Side-chain swaps in a nanobody against a KOW domain-containing protein

The target is a KOW domain-containing protein from Acinetobacter.

Target sequence, possibly a single domain of the protein: MNAELEVNSFKAGDKIVSICGDYEGSLLEVEAVLSRKGQIIIFFEYDDTICDALSLHFRHARDAEIDAGKWIEVA

Starting nanobody, numbered sequentially and not by an antibody scheme: QVQLVESGGGSVQAGGSLRLSCAASGNILSFAVVGWFRQAPGKEREGVAALFVLVDLAYYADSVKGRFTVSLDNAKNTVYLQMNSLKPEDTALYYCAANDGYGGRNRLREDEYDYWGQGTQVTVSA

A model of the two together, with the target as the first chain:
């Protein structure tokens, strides 16, 4: 079984979740990514707003999370 | 010290349009976000629109969606708020605000902004 590679880059269209289940554990979709002053900022729609968050707080969603439409704790 | 100056306010009848300007004394692209706020008499100041200037993404309060548009003219170092289909309830003192840091929670919240203009009055008569 391949270990999940840590990917440092996000791009528009990527499905993501908060590492801590923030945003009510929502499945989120990246709208834009900005690299500036040593930070990677991701932008995504949530609750009829656009959030501008540091990428280090997020990871790519797993297939099960995409299917469920939400964050799933791994047992 | 960065300064923000609003202009373009005035009086208009319901259904009319106005365009507000927010001119910055420093480079507007040094900000992460520029926001528009408004305060009607007797009410708390509320967020109206937010624009992430480097990625040209914007969002709006529900009460103005489809009627207001925020945009950047980088050559003029200015952010605009185009207000269409104005209603009497849009009457307020309108403020431009900015913040230079990313990682905010909700850019319609005034506590996420460090730089503020003095405001421009918009009056919409029935």
């Amino acid at each position: 079984m391949n270990a999940e590679l840590e990917v440092n880059s996000f791009k528009a269209g990527d499905k993501i979740v908060s590492i801590c289940g923030d945003y009510e554990g929502s499945l989120l979709e990246v709208e834009a990514v900005l690299s500036r002053k040593g930070q990677i900022i991701i932008f995504f729609e949530y609750d009829d707003t656009i959030c501008d968050a540091l990428s280090l707080h997020f990871r790519h969603a797993r297939d099960a999370e995409i299917d469920a439409g939400k964050w799933i704790e791994v047992a | 010290q960065v300064q923000l100056v609003e202009s373009g306010g005035g009086s208009v009848q319901a259904g009319g349009s106005l365009r507000l300007s927010c001119a910055a004394s420093g480079n507007i692209l040094s900000f992460a976000v520029v926001g528009w706020f408004r305060q009607a008499p007797g009410k708390e100041r509320e967020g109206v629109a937010a624009l992430f200037v480097l990625v040209d993404l914007a969002y709006y309060a529900d009460s103005v969606k489809g009627r207001f548009t925020v945009s950047l003219d980088n050559a003029k170092n200015t952010v605009y708020l185009q207000m269409n289909s104005l209603k009497p309830e849009d009457t307020a003192l309108y403020y431009c605000a900015a913040n230079d840091g990313y990682g905010g929670r909700n850019r319609l919240r005034e506590d996420e902004y460090d730089y503020w203009g003095q405001g421009t009055q918009v009056t919409v008569s029935a």

Every structure and outcome below comes from comparing computed models of the complex, and none has been measured.

Mutant 1. The swap is alanine 58 to threonine, in the nanobody's CDR2, and the predicted verdict is that it destabilizes binding. Either side chain only grazes target Ile50. Nanobody Tyr59 gains a hydrogen bond to the backbone of target Asp48, and nanobody Asn106 settles against target Thr49, so the contacts do not explain the decline. The starting design remains the running best.

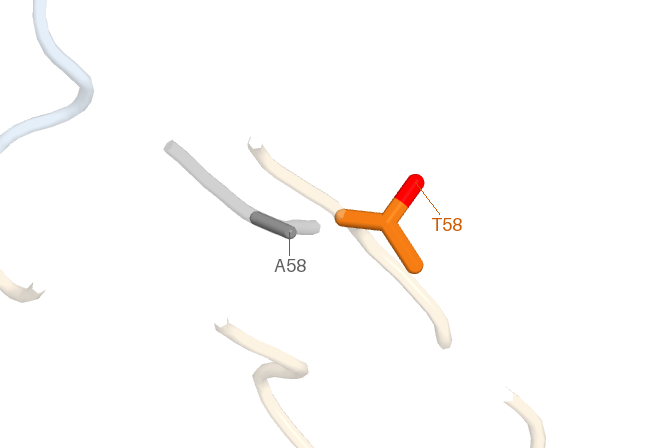
Alanine 58 to threonine, with the old side chain gray and the new one orange; target residues, blue in the close-ups, are too distant to appear here. Only one of the repeated predictions is pictured each time, with dashes for its possible hydrogen bonds; some don't hold up in repeat predictions, and the text doesn't count them.

Mutant 2. This mutant combines leucine 57 to glutamine in CDR2 with tyrosine 102 to lysine, glycine 103 to threonine and glycine 104 to leucine in CDR3. Modelled with the target, it appears to be a far weaker binder, and it cannot be placed reliably. In the running best, Leu57 lies against target Phe43 and Ile50, Tyr102 covers target Leu34, Ile41 and Phe43, and both glycines hydrogen-bond through their backbones to target Asp52. Polar groups probably suit the hydrophobic patch poorly, and larger residues may distort the glycine stretch, but no single swap can be blamed.

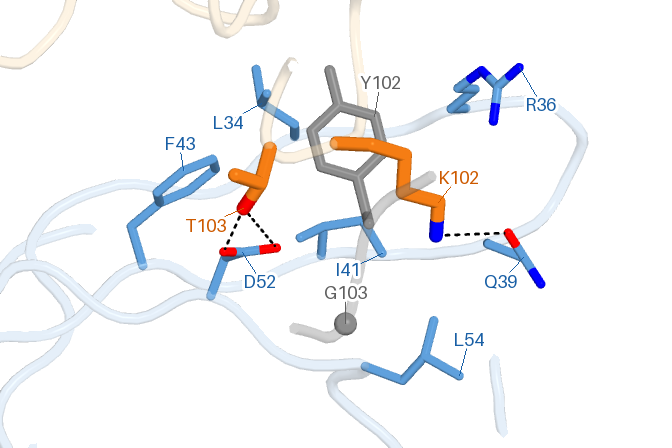
Tyrosine 102 to lysine and glycine 103 to threonine, with target residues including Leu34, Ile41, Phe43 and Asp52.

Mutant 3. Grafting serine 30 to aspartate and phenylalanine 31 to leucine in CDR1, along with leucine 54 to valine and aspartate 56 to glycine in CDR2, onto the running best is predicted to improve its grip. Where nanobody Ser30 only brushes target Arg36, the negatively charged Asp30 forms a salt bridge, and the backbone of nanobody Leu29 gains a hydrogen bond to the same arginine. The shorter Val54 stays on target Leu34 but gives up Arg36. Nanobody positions 31 and 56 make no lasting contact before or after. Polar partners may suit the arginine better than leucine does, although the swaps are not tested separately. All four are carried forward.

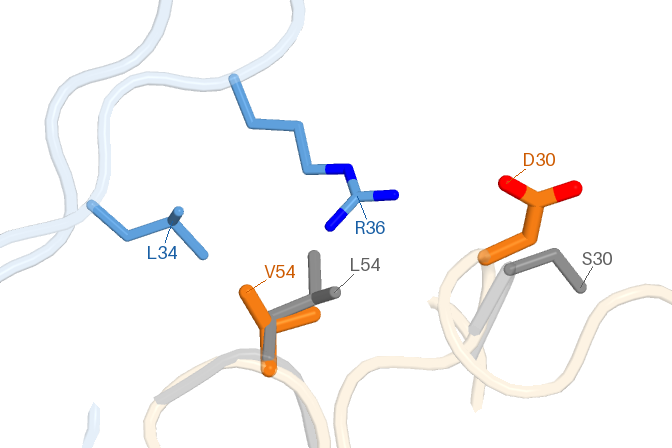
Leucine 54 to valine and serine 30 to aspartate, beside target Leu34 and Arg36.

Mutant 4. For leucine 57 to valine, the prediction is a large destabilization of binding. This CDR2 leucine rests on target Phe43 and Ile50, and with valine there the model finds no dependable arrangement of the complex. Valine is also hydrophobic, but it is shorter and branches next to the backbone, which suggests that reach and shape matter here.

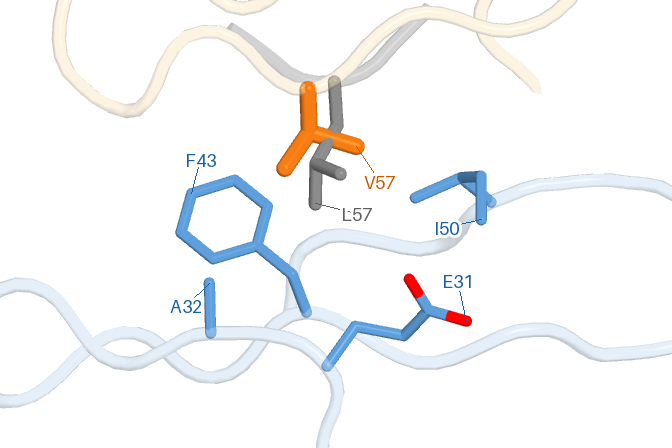
Leucine 57 to valine, with target Glu31, Ala32, Phe43 and Ile50.

Mutant 5. The mutant bearing valine 54 to glutamate, valine 55 to isoleucine, tyrosine 102 to methionine and glycine 103 to histidine seems, as modelled, a much weaker binder. In CDR2, Glu54 forms a salt bridge with target Arg36, while nanobody Leu29 and Asp30 lose their bonds to it, so one pairing may simply displace another. Ile55 keeps target Phe43 and trades Ala32 for Leu34, and nanobody Leu57 leaves target Ile50. In CDR3, Met102 touches target Arg36 and Ile41 but not Leu34 or Phe43, and His103 loses the backbone pairing with target Asp52. Together these losses plausibly outweigh the new hydrogen bonds from nanobody Tyr59 and Asn106.

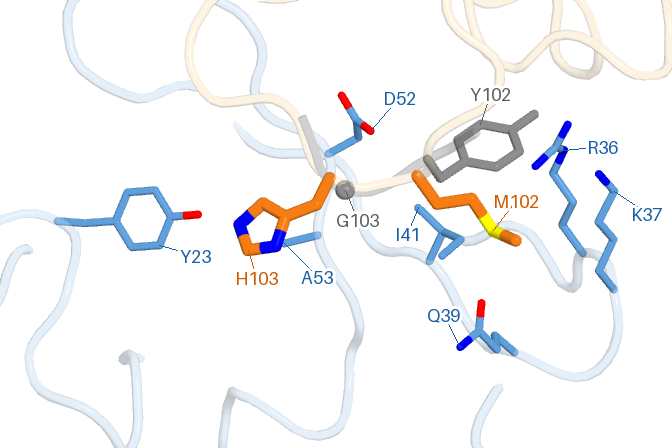
Tyrosine 102 to methionine and glycine 103 to histidine, with target residues including Arg36, Ile41 and Asp52.

Mutant 6. Introducing arginine 109 to glycine into the running best tightens its predicted hold on the target. Neither residue at this CDR3 position makes a steady contact, so the effect appears indirect. Nanobody Leu57 now reaches target Glu31, and nanobody Tyr59 lies against target Glu45 and hydrogen-bonds to the backbone of target Asp48. The salt bridge from nanobody Asp30 to target Arg36 is lost, which suggests that it is dispensable. Glycine may let the loop relax and the nanobody seat itself differently. This mutant becomes the running best.

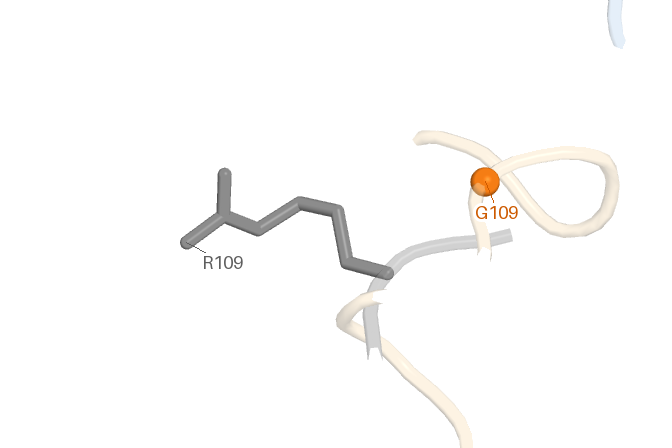
Arginine 109 to glycine, with no target residue near enough to be drawn.

Mutant 7. The swaps are phenylalanine 52 to tyrosine, valine 54 to leucine, arginine 105 to lysine and arginine 107 to proline, and together they are computed to be strongly destabilizing for binding. In CDR3, Arg105 forms a salt bridge with target Asp22 and both packs against and hydrogen-bonds to target Tyr23. Lysine keeps the charge but none of these contacts, perhaps because it lacks arginine's flat guanidinium group. Pro107, with neither a charge nor a backbone NH, loses the salt bridge to target Asp52 and the backbone bond to target Ile50. In CDR2, Tyr52 loses contact with target Asp52, while Leu54 stays on target Leu34. The arginines are likely contributors, but their shares cannot be separated.

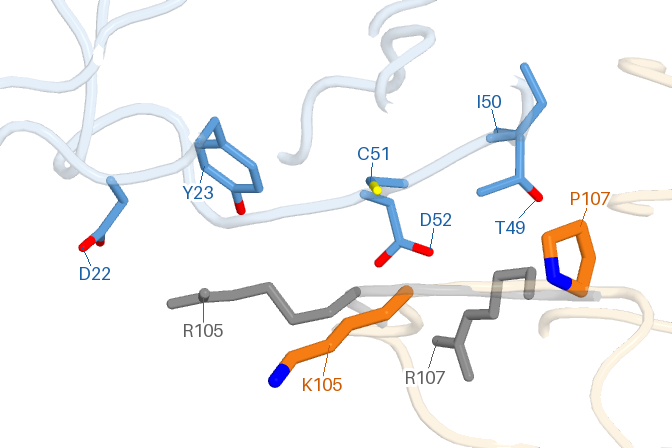
Arginine 105 to lysine and arginine 107 to proline, with target residues including Asp22, Tyr23, Ile50 and Asp52.

Mutant 8. The leucine 57 to glycine mutant, modelled in complex with the target, looks a far weaker binder. Removing the side chain takes away the surface that meets target Glu31, Phe43 and Ile50, and no trustworthy pose emerges. Taken with the valine result, this suggests that the position needs leucine's length.

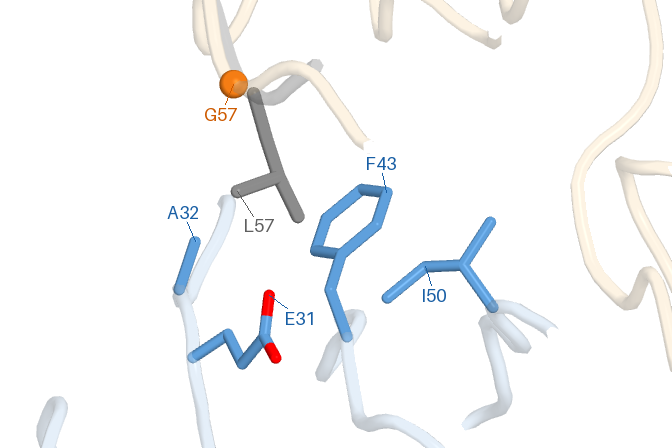
Leucine 57 to glycine, with target Glu31, Ala32, Phe43 and Ile50.

Mutant 9. Grafting leucine 108 to valine onto the running best is expected to loosen its grip. The backbone of this CDR3 leucine hydrogen-bonds to target Thr49, whereas valine merely rests against that residue. Nanobody Tyr59 also loses its contact with target Glu45 and its bonds to the target backbone at Asp48 and Thr49. Valine's branching may shift the loop enough to disturb this shared network.

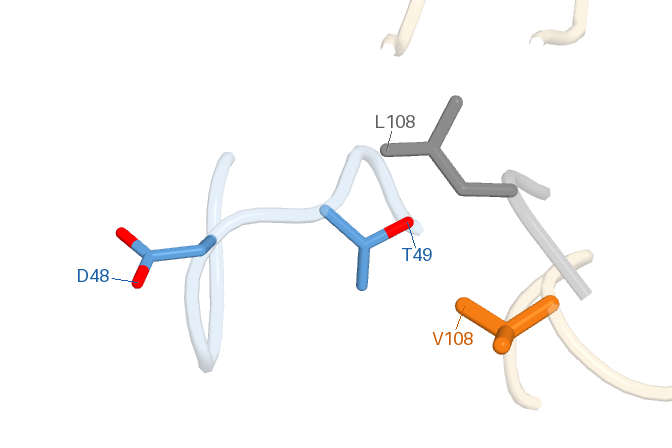
Leucine 108 to valine, beside target Asp48 and Thr49.

Mutant 10. The swap is tyrosine 102 to tryptophan, and the predicted effect on binding is about neutral. The larger CDR3 ring still covers target Leu34, Ile41 and Phe43, and it exchanges contact with target Arg36 for Asp52. Either aromatic seems able to serve this hydrophobic patch. The running best keeps its tyrosine.

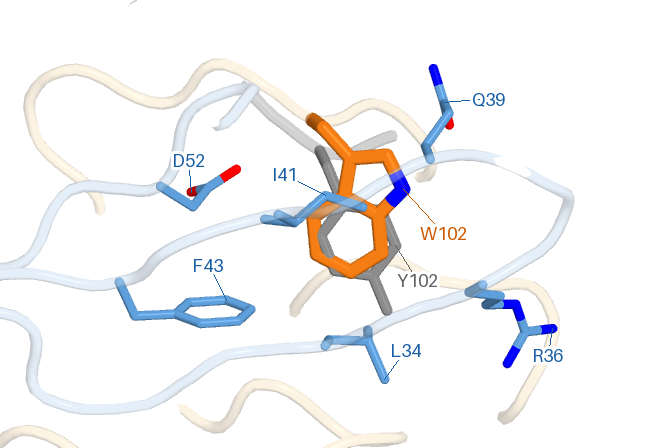
Tyrosine 102 to tryptophan, with target residues including Leu34, Arg36, Ile41, Phe43 and Asp52.

Mutant 11. In the modelled complex, the arginine 107 to glutamine mutant is seemingly a much weaker binder. Arg107 lies along target Ile50, pairs with its backbone and forms a salt bridge with target Asp52. The shorter, neutral glutamine only skims this strand. Target Asp52 also loses its contact with nanobody Phe52 and its backbone pairing with nanobody Gly103, so the arginine may help to organize its neighbours.

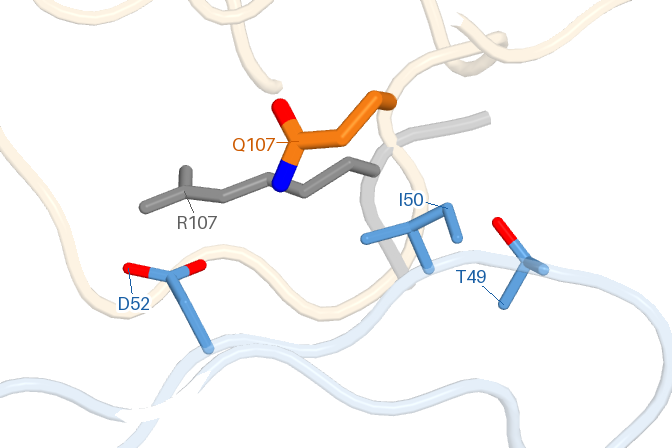
Arginine 107 to glutamine, with target Thr49, Ile50 and Asp52.

Mutant 12. Placing arginine 107 to isoleucine in the running best greatly loosens its predicted grip. Although hydrophobic, isoleucine makes only glancing contact with target Thr49 and Ile50, and it offers no charge to target Asp52. Nanobody Tyr59 loses part of its network too. A polar and a nonpolar replacement thus fare alike, pointing to a need for arginine's reach and positive charge.

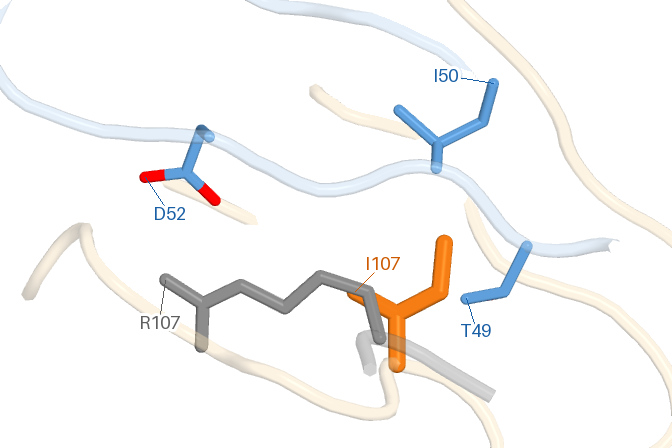
Arginine 107 to isoleucine, with target Thr49, Ile50 and Asp52.

Mutant 13. For glycine 104 to arginine, the computed verdict is a large loss of binding stability. Arg104 keeps the backbone pairing with target Asp52 but loses the bond to that aspartate's side chain, and it forms no salt bridge. Nanobody Gly103 loses its own backbone pairing there, and nanobody Arg105 its hydrogen bond to target Tyr23. The loop probably needs a conformation that glycine adopts easily, and an opposite charge nearby is no substitute.

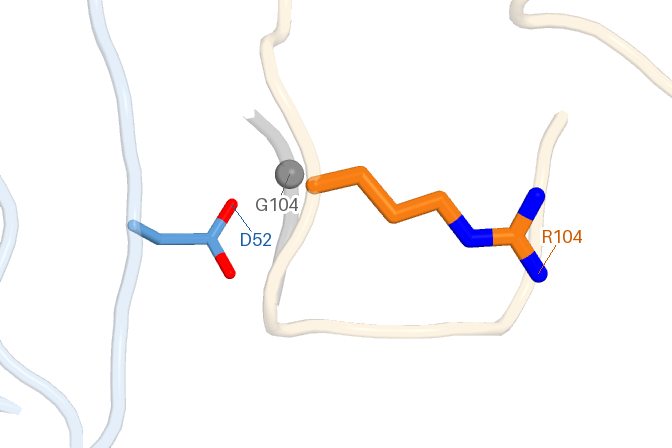
Glycine 104 to arginine, beside target Asp52.

Mutant 14. The phenylalanine 52 to leucine mutant is modelled as a far weaker binder. This CDR2 position still meets target Phe43 and Ile50 but no longer reaches target Asp52. In CDR3, Gly103 loses its backbone pairing with that aspartate, and Arg105 comes away from target Tyr23. The broad ring may brace the neighbouring loop in a way that leucine cannot.

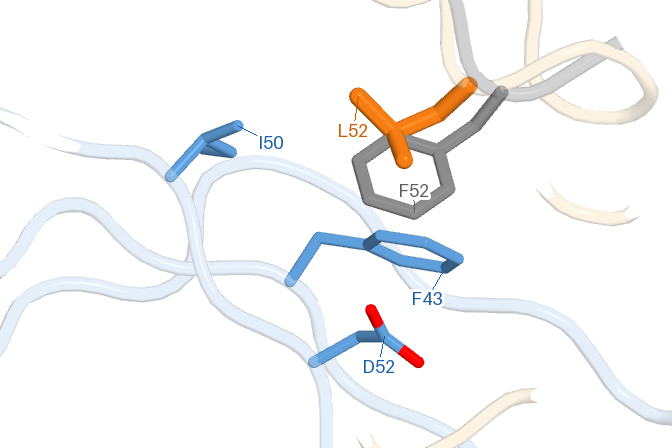
Phenylalanine 52 to leucine, with target Phe43, Ile50 and Asp52.

Mutant 15. Grafting glycine 104 to leucine onto the running best is predicted to weaken its hold severely. The glycine backbone bonds to both the backbone and the side chain of target Asp52, while the leucine mutant is too uncertainly placed for its contacts to be read. Since arginine also fares badly here, the likely difficulty is bulk or lost backbone freedom.

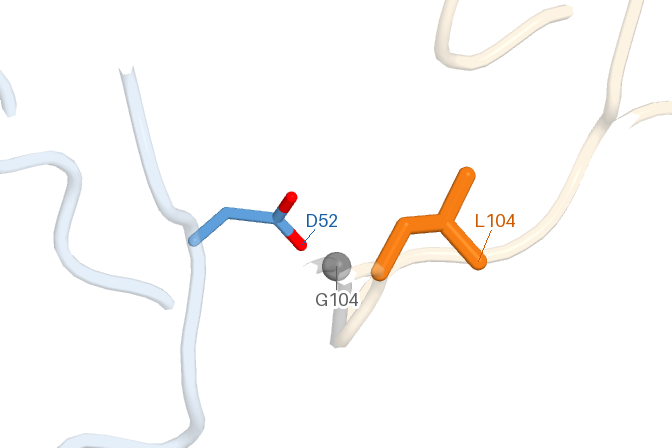
Glycine 104 to leucine, beside target Asp52.

Mutant 16. The swaps are tyrosine 59 to asparagine, tyrosine 102 to arginine, glycine 104 to methionine and arginine 105 to tryptophan, and the prediction is sharply destabilized binding. The nanobody shifts on the target. Its Asn59 hydrogen-bonds to target Thr49 and Ile50 but lacks tyrosine's reach to Glu45 and Asp48. Arg102 leaves its former patch for the target's own Leu54, Met104 has no steady partner, and Trp105 meets target Tyr46 in place of Asp22 and Tyr23. The new contacts apparently cannot replace the old CDR3 arrangement, though the loss cannot be assigned to one swap.

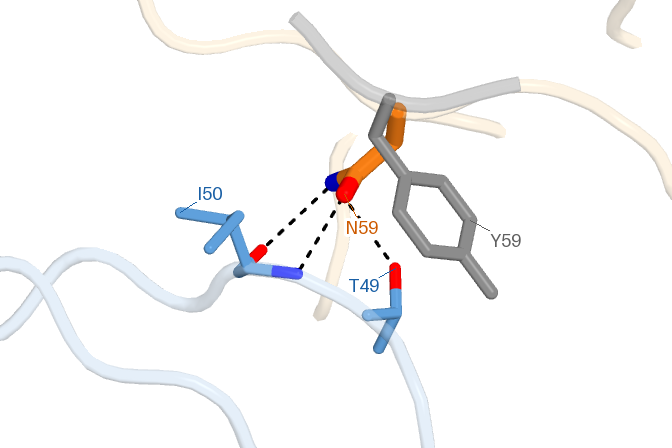
Tyrosine 59 to asparagine near target Thr49 and Ile50, with the old nanobody laid onto the new pose.

Mutant 17. With leucine 29 to tyrosine, aspartate 30 to glutamate, glycine 104 to arginine and leucine 108 to valine, the modelled nanobody appears to bind far more weakly. In CDR1, Glu30 forms a salt bridge with target Arg36, while Tyr29 loses the backbone bond to it. Arg104 again loses the bond to the side chain of target Asp52, Val108 loses the bond to target Thr49, and nanobody Tyr59 loses its bonds to the target backbone. Both CDR3 swaps are unfavorable alone, and the CDR1 swaps do not rescue them.

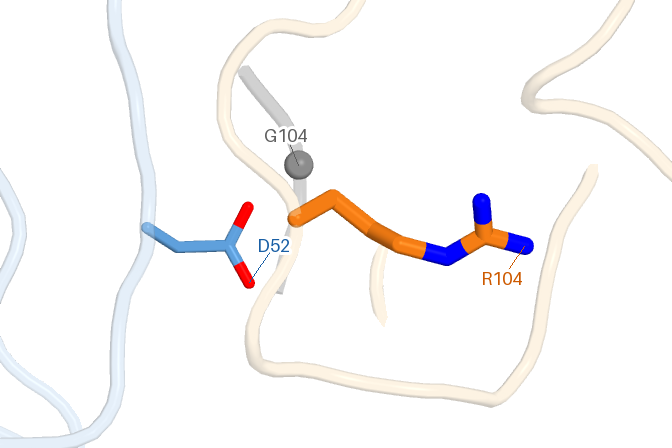
Glycine 104 to arginine, shown with target Asp52.

Mutant 18. Adding valine 54 to tryptophan, glycine 103 to asparagine, arginine 105 to valine and arginine 107 to isoleucine to the running best greatly loosens its computed grip. The model settles on no reliable complex. The swaps remove the charged partners of target Asp22 and Asp52, alter a glycine that bonds to the latter, and put a bulky ring where valine meets target Leu34. Isoleucine at nanobody position 107 is very costly alone, and what the others add is unresolved.

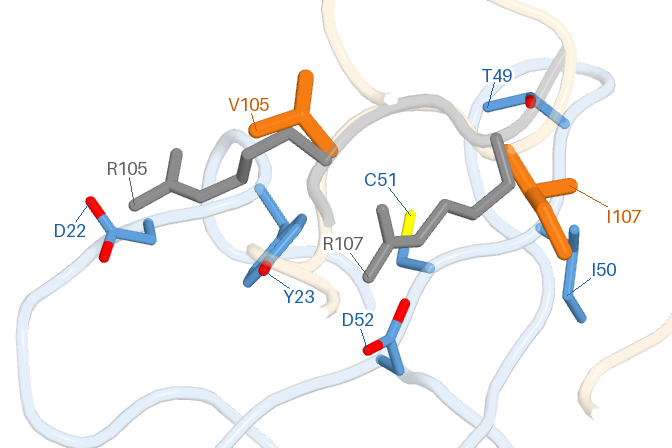
Arginine 105 to valine and arginine 107 to isoleucine, laid onto the earlier design's pose, with target residues including Asp22, Tyr23, Ile50 and Asp52.

The best design overall is mutant 6, which is predicted to bind far better than the start and has a confidently modelled interface. It carries serine 30 to aspartate, phenylalanine 31 to leucine, leucine 54 to valine, aspartate 56 to glycine and arginine 109 to glycine.

Final nanobody: QVQLVESGGGSVQAGGSLRLSCAASGNILDLAVVGWFRQAPGKEREGVAALFVVVGLAYYADSVKGRFTVSLDNAKNTVYLQMNSLKPEDTALYYCAANDGYGGRNRLGEDEYDYWGQGTQVTVSA

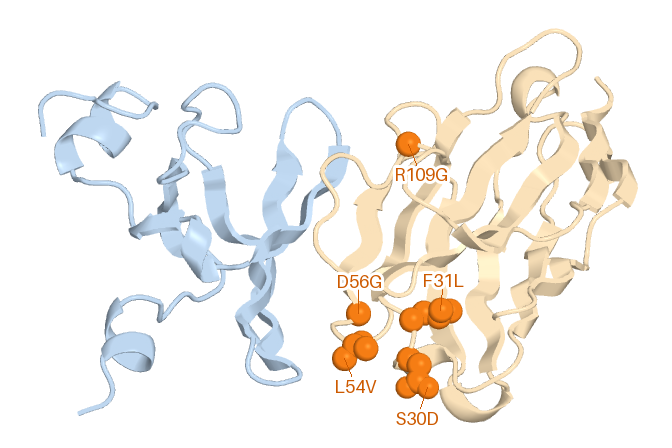
The whole final complex, with the target pale blue, the nanobody pale orange and the side chains that differ from the start as orange spheres.

The predictions favor a binder that covers the target's hydrophobic Leu34, Ile41, Phe43 and Ile50 with well-fitted side chains. In this nanobody, that means phenylalanine at 52, leucine at 57 and tyrosine or tryptophan at 102, supported by valines at 54 and 55. They also favor hydrogen bonding along the target from Asp48 to Asp52, supplied by nanobody Tyr59, Gly103, Gly104, Asn106, Arg107 and Leu108. Arginines at nanobody positions 105 and 107 suit the negative charges of target Asp22 and Asp52, and glycine is preferred to arginine at 109, apparently through an indirect effect.

The models argue against shortening nanobody Leu57, shrinking Phe52, giving position 104 a side chain, removing the charge of Arg107, or placing threonine at 58 or valine at 108. A new salt bridge to target Arg36 is not predicted to make up for disturbing the hydrophobic packing or the backbone hydrogen bonds.